Designing a minibinder against a Methylosinus DUF6980 protein

The starting design is a 90-residue minibinder that lays its first helix across the target, a DUF6980 domain-containing protein from Methylosinus, with further contacts from an opening strand, its third helix and its loops. Nothing here is measured in an experiment: all structures and binding effects are computational predictions.

Target sequence, possibly a single domain of the protein: MQKRYLLRLKRDEFCCDHLYRVITDGSFLVYDDEKREFLVLRPYAESADQLDYCPWCASRMPASLNDAWYAAVEKSIPNFDEFSTPRAQIPLAFRSSAWWKKQKL

Starting binder: SSRIRPFPARILILIIRSLFIRALKSKSDEEREELKKQIRYNIRLLIEQGQFTPEIKEELKRDLEDIKEFHPGISDEQVAKLKKLVDEAQ

Structure prediction before any mutation:
């Protein structure tokens, strides 16, 4: 199954034009569509801050699906470790937004 | 509060993808060379995790084609240079 991350990001999935452009133009703000999280990356840091509100239009960001994603993946892959388990082993639905869009979360 | 630990492969791939977009849209040779250094750095982190597999290489090269399709005016030559960078990374 082919993933087409950038081409699958539609404007109407984002609260405003500015957020959409910041994500699609490349920046320190990245969107993890698997977990539905907006992350602010710092240069040379080994961590990221989650964005809870859009700094341009003030809309609340959707709730993170991080915990749900791990729970679902761990059901499929016992002893899953996101640092060492090869990504190819993760079911395709969980390597994009498909798993949570299908459930209408 | 931040935790000091390496980024997982998914985050590294998102970082590389963002760097690809910035490099392909850049009009500055100096900026492009700096961005390529950052791309190599993050690929090395993938390698250190054992995640820079042939499948991930092909995914990253596909990302470059997707960026070209999404953003008008992207040079075929610059896309080819970044694909070569991915292929030559150890």
């Amino acid at each position: 199954m082919q993933k087409r991350y950038l081409l699958r990001l539609k404007r109407d999935e984002f609260c405003c034009d500015h957020l959409y452009r910041v994500i699609t133009d490349g920046s320190f703000l990245v969107y993890d569509d698997e977990k539905r999280e907006f992350l602010v990356l710092r240069p040379y840091a080994e961590s990221a801050d989650q964005l809870d509100y859009c700094p341009w239009c003030a809309s609340r960001m959707p709730a993170s699906l991080n915990d749900a994603w791990y729970a679902a993946v761990e059901k499929s892959i016992p002893n899953f470790d996101e640092f060492s388990t090869p990504r190819a082993q993760i079911p395709l639905a969980f390597r994009s937004s498909a798993w949570w869009k299908k459930q209408k979360l | 509060s931040s935790r000091i630990r390496p980024f997982p492969a998914r985050i590294l791939i998102l970082i590389i993808r963002s760097l690809f977009i910035r490099a392909l849209k850049s009009k500055s040779d100096e900026e492009r060379e700096e961005l390529k250094k950052q791309i190599r750095y993050n690929i090395r982190l993938l390698i250190e995790q054992g995640q820079f597999t042939p499948e991930i290489k092909e995914e990253l090269k596909r990302d470059l084609e997707d960026i070209k399709e999404f953003h008008p005016g992207i040079s075929d030559e610059q896309v080819a240079k970044l694909k070569k960078l991915v292929d030559e990374a150890q």

The binder's strand lies by target Glu46 and Phe83, its first helix covers target Gly26, Val30 and Leu41, and its third helix reaches target Arg4, Leu6 and Leu7. Each candidate mutates the best binder so far, called the parent.

The first candidate changes glutamine 49 to valine and arginine 62 to lysine, residues that only graze target Phe83 and Lys3, respectively. Gain, loss or no change?

Result: No predicted change, so the parent stays. Val49 still grazes target Phe83 and Lys62 finds no lasting partner, suggesting that neither original side chain contributes much.

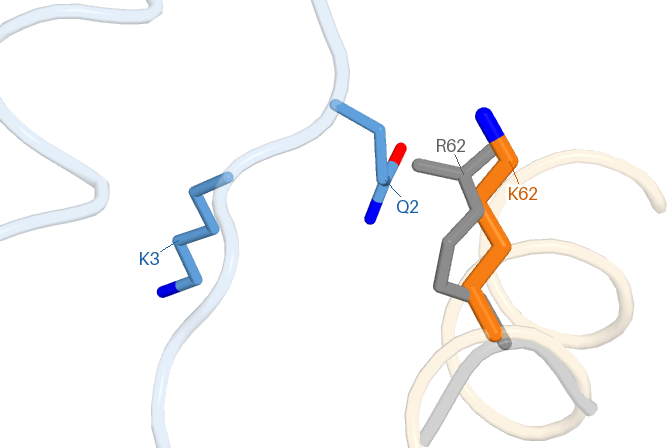
Arginine 62 to lysine near target Gln2 and Lys3, with the old side chain gray, the new one orange and target residues blue. These views use one predicted model apiece and draw its polar contacts as dashes; the text follows the consensus of the predictions, so the two can differ.

Imagine changing isoleucine 4 to lysine and phenylalanine 7 to methionine. Ile4 brushes target Glu46, while Phe7 rests on target Glu46 and Ser47. How would affinity compare?

Result: Higher predicted affinity, and this becomes the parent. Lys4 forms a salt bridge with target Asp49, and Met7 lies along target Ala45 through Ala48. Binder Arg3 gains a backbone hydrogen bond with target Gln50 and a salt bridge with target Asp52. A complementary charge and a flexible side chain may together seat the strand better.

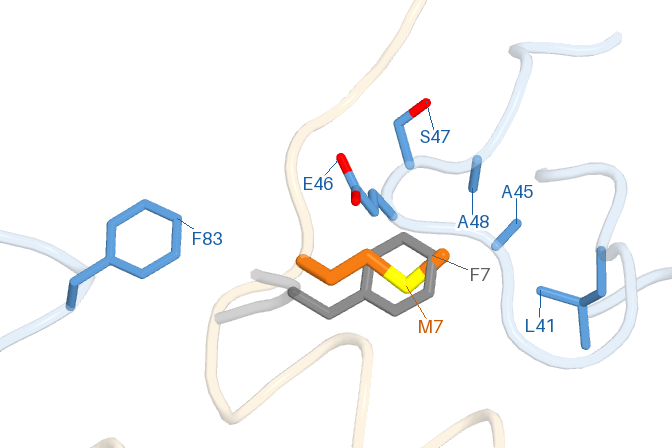
Phenylalanine 7 to methionine beside target Ala45, Glu46, Ser47 and Ala48.

Binder Arg5 now bonds with target Glu37, Ala48 and Gln50, Lys25 pairs with target Asp25, and Phe70 covers target Leu6, Leu7 and Thr24. Does changing arginine 5 to glutamate, lysine 25 to phenylalanine and phenylalanine 70 to threonine improve affinity?

Result: No, predicted affinity drops. Glu5 touches only target Ser47, Phe25 has no stable partner, and Thr70 keeps only target Leu7. Lost salt bridges and reduced hydrophobic cover could both contribute.

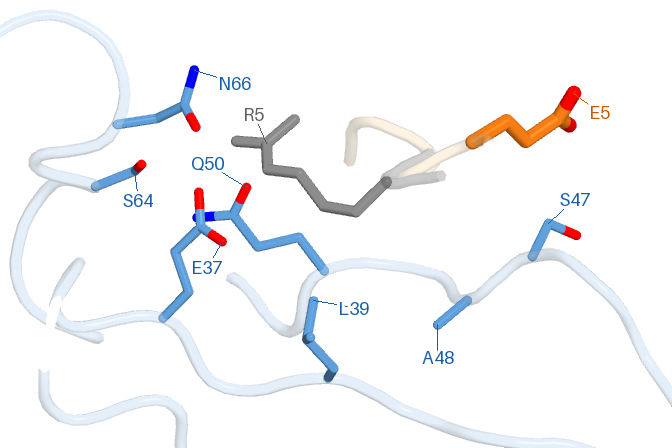
Arginine 5 to glutamate, with target Glu37, Leu39, Ser47 and Gln50.

Next come arginine 5 to leucine, arginine 22 to isoleucine and aspartate 66 to leucine. Arg5 pairs with target Glu37, Arg22 lies on target Gly26 and Ser27, and Asp66 pairs with target Arg4. Gain, loss or no change?

Result: A predicted loss. Ile22 and Leu66 keep their neighbours, but both salt bridges go, and Leu5 merely brushes target Glu46. Binder Arg3 also loses its bonds, suggesting that Arg5 anchors the whole strand.

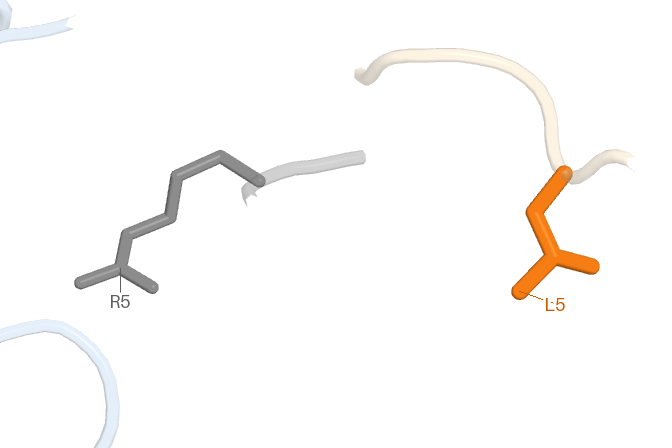
Arginine 5 to leucine, with the old binder laid onto the new pose and no target residue close enough to draw.

Suppose we change methionine 7 to arginine, leucine 14 to tryptophan and glutamine 38 to phenylalanine. Met7 follows target Ala45 through Ala48, Leu14 sits among target Tyr5, Val30 and Asp32, and Gln38 meets target Tyr44. How would affinity compare?

Result: Far lower predicted affinity. Arg7 bonds to the backbone of target Arg42 and Ala45, Trp14 adds target Tyr31, and Phe38 keeps its partner. However, binder Arg3 and Arg5 lose contacts, so the bulkier residues may displace the strand.

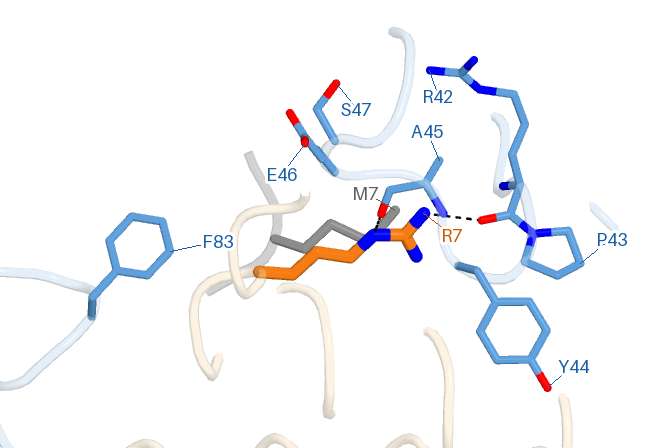
Methionine 7 to arginine near target Arg42, Ala45 and Glu46.

Binder Ser18 hydrogen-bonds to the backbone of target Ser27, and Asp66 contacts target Arg4 and Leu7. Can you tell whether serine 18 to aspartate with aspartate 66 to glutamate improves affinity?

Result: No, modelled affinity drops. Asp18 keeps the hydrogen bond and presses against target Gly26 and Val30. Glu66 trades its salt bridge for bonds to the backbone of target Tyr5 through Leu7. Placing a charge beside the nonpolar valine may be the cost.

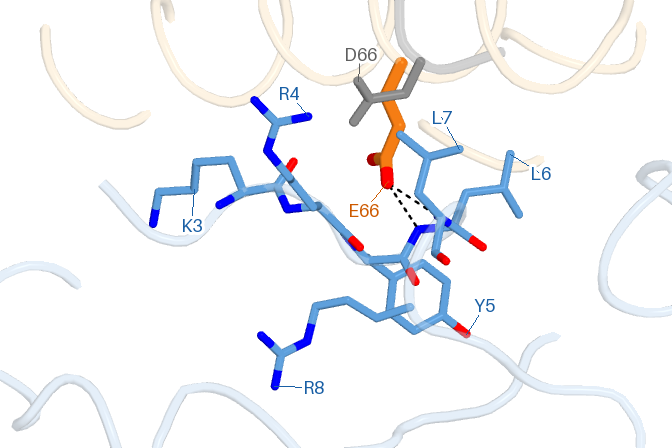
Aspartate 66 to glutamate beside target Arg4, Tyr5, Leu6 and Leu7.

Binder Arg10 forms salt bridges with target Asp32, Asp33 and Glu34 but lies near positive target Arg87, while Glu69 touches target Leu7. Gain, loss or no change from arginine 10 to glutamate and glutamate 69 to aspartate?

Result: No predicted change. Glu10 pairs with target Lys35 despite the nearby acids, and Asp69 pairs with target Arg4. Position 10 faces mixed charges, so attraction and repulsion may offset each other for either sign.

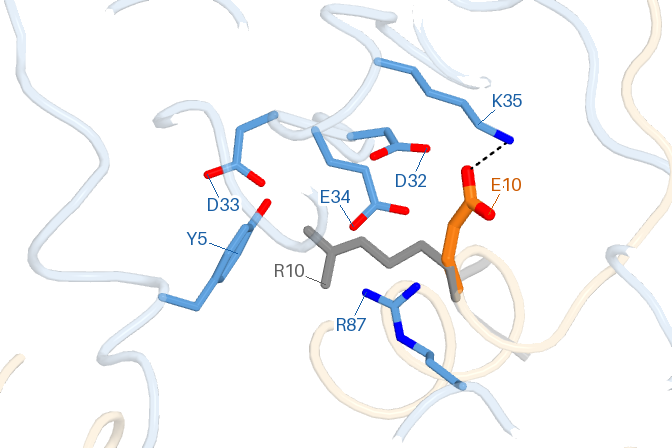
Arginine 10 to glutamate among target Asp32, Glu34, Lys35 and Arg87.

Picture isoleucine 13 to leucine and isoleucine 15 to leucine. Ile13 hardly reaches target Arg87, and Ile15 rests against target Leu41. How would affinity compare?

Result: Comparable predicted affinity. Both leucines keep the same partners, as one might expect when size and hydrophobic character are preserved.

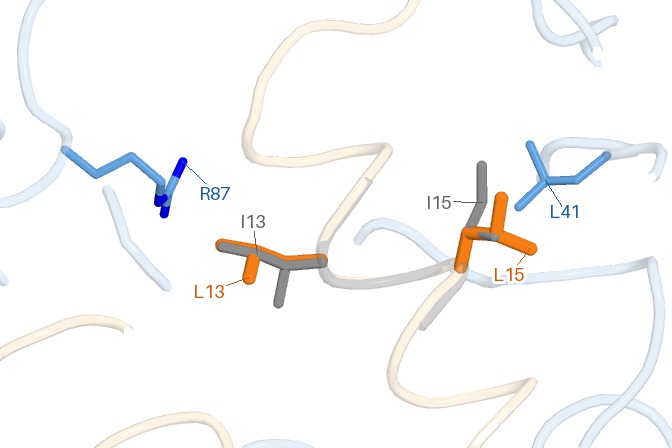
Isoleucines 13 and 15 to leucine, with target Leu41 and Arg87.

Does affinity improve with arginine 17 to glutamine, serine 18 to tyrosine and phenylalanine 70 to tyrosine? Arg17 leans on target Tyr5, Ser18 bonds to target Ser27, and Phe70 covers target Leu6, Leu7 and Thr24.

Result: No, predicted affinity falls sharply. Gln17 and Tyr70 keep their contacts, and Tyr70 adds a hydrogen bond to target Tyr20. Tyr18 loses the serine's bond and pushes against target Gly26, Val30 and Leu41, suggesting a site better suited to a small residue.

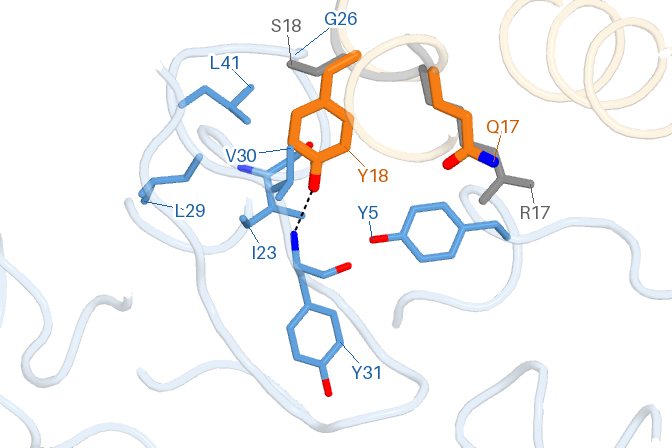
Serine 18 to tyrosine and arginine 17 to glutamine, with target Tyr5, Gly26, Val30 and Leu41.

Binder Leu14 contacts target Tyr5, Val30 and Asp32, and Arg22 spans target Gly26 and Ser27. Gain, loss or no change from leucine 14 to phenylalanine and arginine 22 to valine?

Result: A large predicted loss. Phe14 adds target Tyr31 and Glu34, while Val22 gives up target Ser27. As with tryptophan, an aromatic ring may be too bulky at position 14, though neither is tested alone.

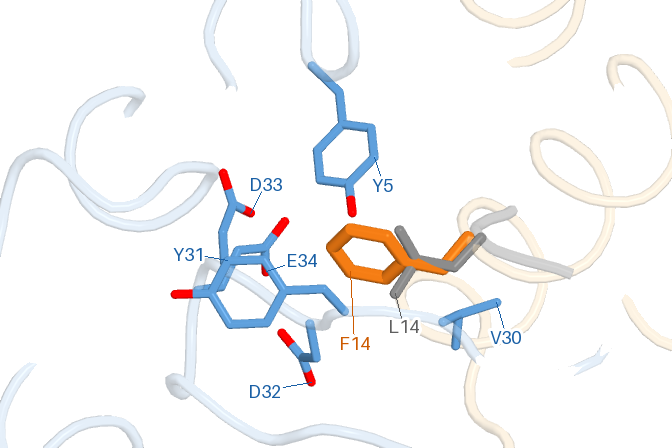
Leucine 14 to phenylalanine among target Tyr5, Val30, Tyr31 and Asp32.

Imagine alanine 9 to asparagine with arginine 62 to aspartate. Ala9 touches target Arg87, and Arg62 sits near the like charge of target Arg4. How would affinity compare?

Result: Lower predicted affinity. Asn9 keeps its partner and Asp62 only skims target Lys3. Removing a repulsion looks helpful, but binder Asp66 loses its salt bridge to target Arg4, which may outweigh the relief.

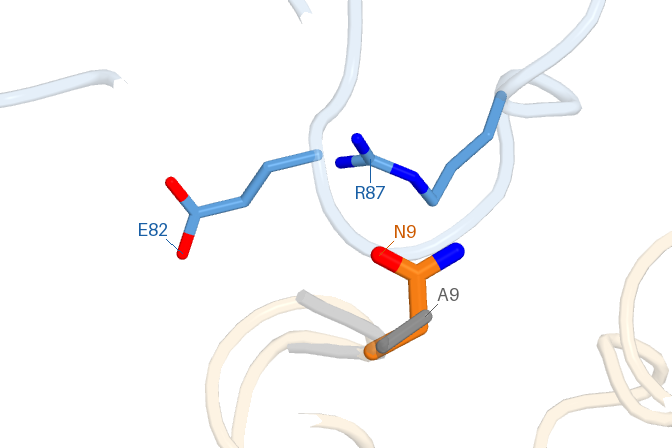
Alanine 9 to asparagine near target Glu82 and Arg87.

Would leucine 14 to asparagine, arginine 17 to phenylalanine and glutamate 55 to serine improve affinity? Leu14 lies on target Tyr5, Val30 and Asp32, Arg17 shares that tyrosine, and Glu55 pairs with target Arg95.

Result: No, computed affinity drops. Asn14 hydrogen-bonds to target Tyr5 but leaves target Val30, Phe17 shifts to target Arg4, Leu6 and Leu7, and Ser55 loses touch. Uncovering the hydrophobic valine is one plausible cause.

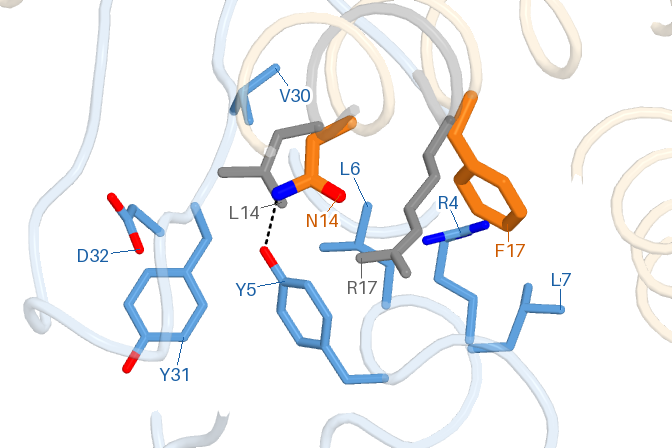
Leucine 14 to asparagine and arginine 17 to phenylalanine, with target Tyr5, Leu6, Leu7 and Val30.

Consider proline 8 to serine, arginine 10 to glycine and lysine 36 to valine. Pro8 rests on target Glu82 and Phe83, Arg10 lies between the target's acidic patch and its Arg87, and Lys36 makes no lasting contact. Gain, loss or no change?

Result: A predicted gain, and all three mutations pass into the new parent. Ser8 keeps both neighbours and hydrogen-bonds to target Glu82, Gly10 scarcely meets target Arg87, and Val36 stays off the interface. The new bond and reduced repulsion may both help, but their shares cannot be separated.

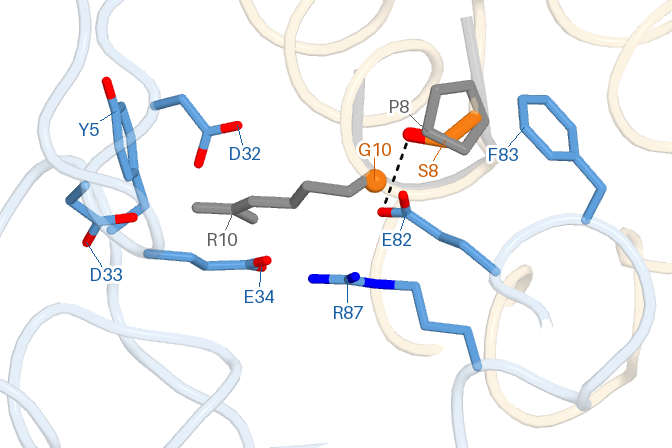
Arginine 10 to glycine and proline 8 to serine, with target Asp32, Glu82, Phe83 and Arg87.

In this parent, Met7 follows target Glu46 through Ala48, and Ile21 touches target Leu6, Asp25 and Gly26. How would affinity compare after methionine 7 to leucine and isoleucine 21 to methionine?

Result: Predicted affinity is roughly unchanged. Leu7 loses target Ala48, while Met21 keeps the same partners. Both sites seem to tolerate a similar nonpolar chain.

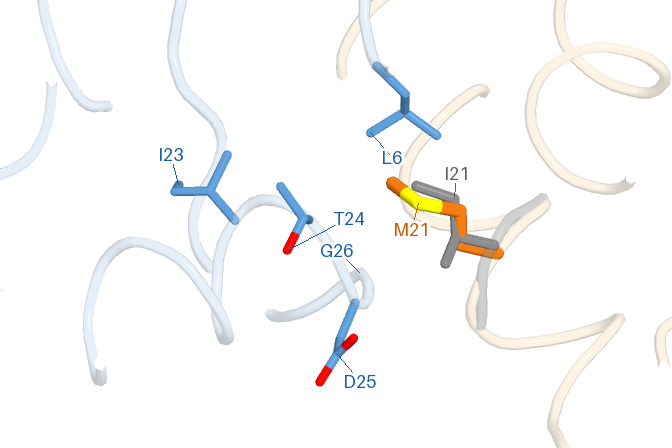
Isoleucine 21 to methionine beside target Leu6, Asp25 and Gly26.

Binder Met7 and Ile21 start with those same contacts, and Glu69 pairs with target Arg4 and touches target Leu7. Does changing methionine 7 to histidine, isoleucine 21 to threonine and glutamate 69 to glutamine improve affinity?

Result: No, predicted affinity drops. His7 bonds to the backbone of target Ala45 through Ser47, Thr21 exchanges target Leu6 for a bond to target Gln2, and Gln69 disengages. The new hydrogen bonds apparently fail to repay the lost nonpolar contact.

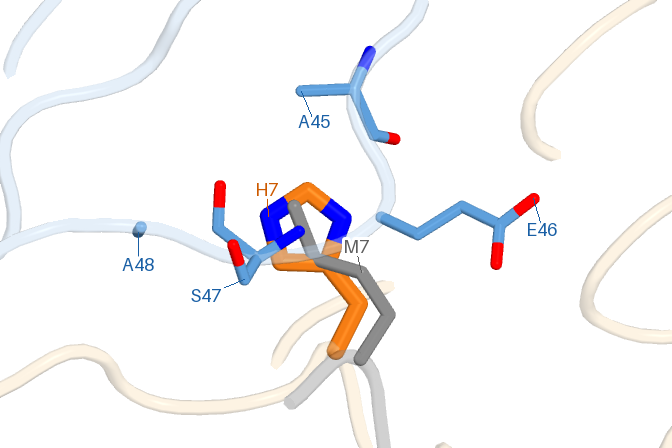
Methionine 7 to histidine along target Ala45, Glu46, Ser47 and Ala48.

Binder Ile15 meets target Leu41, and Glu69 has its salt bridge with target Arg4. Gain, loss or no change from isoleucine 15 to threonine and glutamate 69 to lysine?

Result: No predicted change. Thr15 still reaches target Leu41, and Lys69 turns to target Met1. The salt bridge at position 69 appears dispensable.

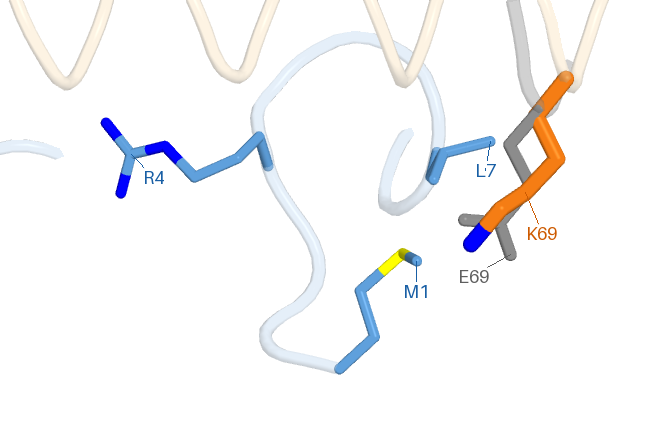
Glutamate 69 to lysine near target Met1, Arg4 and Leu7.

Imagine combining methionine 7 to leucine with aspartate 66 to glutamate. Met7 lines target Glu46 through Ala48, and Asp66 contacts target Arg4 and Leu7. How would affinity compare?

Result: Comparable predicted affinity. Binder Leu7 again loses target Ala48, and Glu66 again swaps its salt bridge for backbone bonds to target Tyr5 through Leu7. This tolerance points to Asp18 as the likelier cause of the earlier loss involving Glu66.

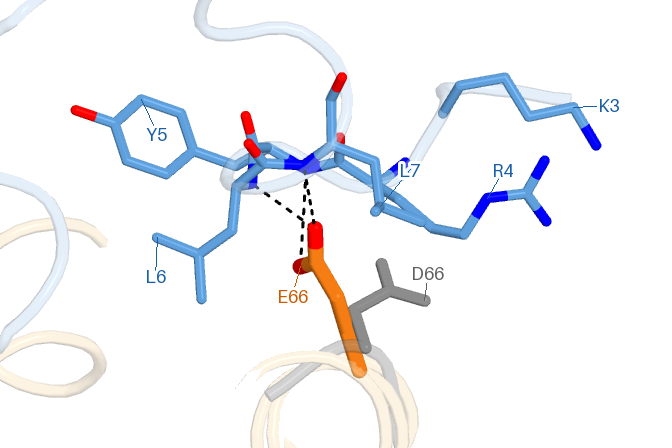
Aspartate 66 to glutamate, with target Lys3 through Leu7.

Binder Ile11 touches target Leu39, and Leu14 nestles among target Tyr5, Val30, Tyr31 and Asp32. Can you tell whether isoleucine 11 to phenylalanine with leucine 14 to glutamine improves affinity?

Result: No, modelled affinity drops. Phe11 adds target Val30 and Ala48, while Gln14 bonds to target Asp33 but leaves target Val30 and Tyr31. This fits a preference for leucine at position 14, although Phe11 may contribute.

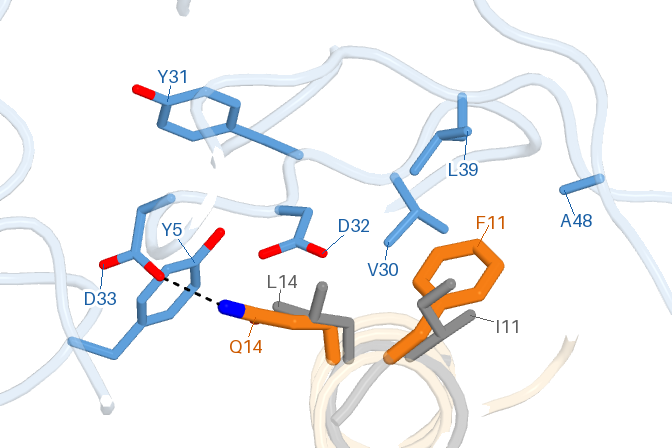
Leucine 14 to glutamine and isoleucine 11 to phenylalanine, with target Tyr5, Val30, Asp33 and Leu39.

Binder Ser8 bonds to target Glu82, Lys25 to target Asp25, and Gln51 to the backbone of target Thr85 and Arg87. Gain, loss or no change from serine 8 to methionine, lysine 25 to histidine and glutamine 51 to tyrosine?

Result: A large predicted loss. Met8 and His25 only brush the old partners, and Tyr51 moves onto target Glu82. Removing these polar links together probably explains the fall.

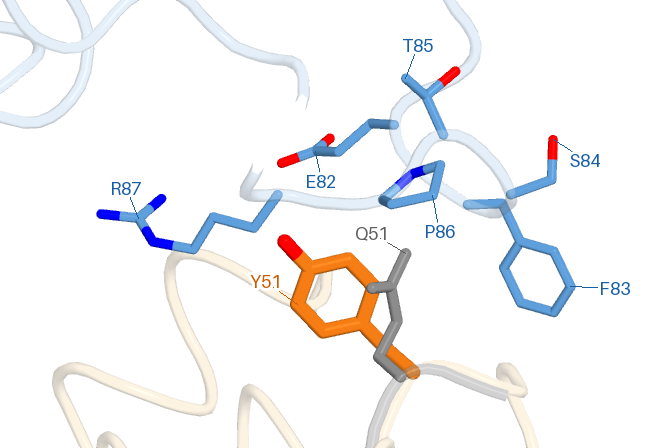
Glutamine 51 to tyrosine near target Glu82, Thr85 and Arg87.

The best design overall carries isoleucine 4 to lysine, phenylalanine 7 to methionine, proline 8 to serine, arginine 10 to glycine and lysine 36 to valine. It is predicted to bind far better than the starting design, and its interface is modelled with confidence.

Final binder: SSRKRPMSAGILILIIRSLFIRALKSKSDEEREELVKQIRYNIRLLIEQGQFTPEIKEELKRDLEDIKEFHPGISDEQVAKLKKLVDEAQ

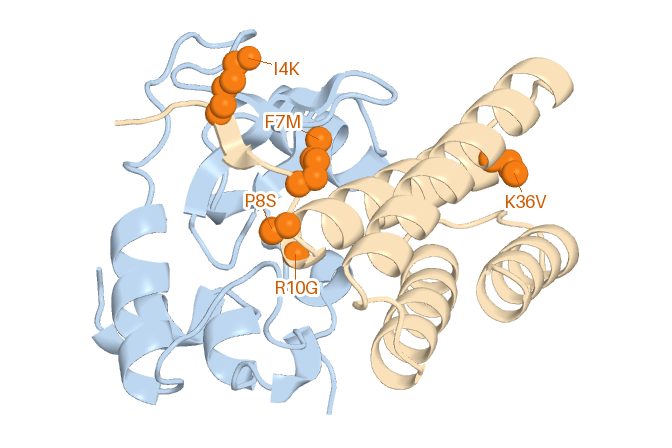
The final complex, with the target pale blue, the binder pale orange and side chains that differ from the start as orange spheres.

The predictions favor a binder whose Arg3 and Arg5 pair with the backbone of target Gln50 and Ala48 and with the charges of target Asp52 and Glu37. They favor methionine or leucine at binder position 7, followed by the combination of Ser8 and Gly10. Along the first helix, they favor leucine at 14, a small neutral hydrogen-bonding residue at 18 and a nonpolar chain at 21. Elsewhere, they favor keeping Lys25 against target Asp25, Gln51 on the backbone of target Thr85 and Arg87, an acid at 66 near target Arg4, and Phe70 over target Leu6 and Leu7.

Binder positions 13, 15, 49 and 69 look more forgiving. The predictions disfavor replacing Arg5, putting aromatic or polar residues at 14, and adding bulk or charge at 18. Because every candidate combines mutations, each of these preferences remains an inference.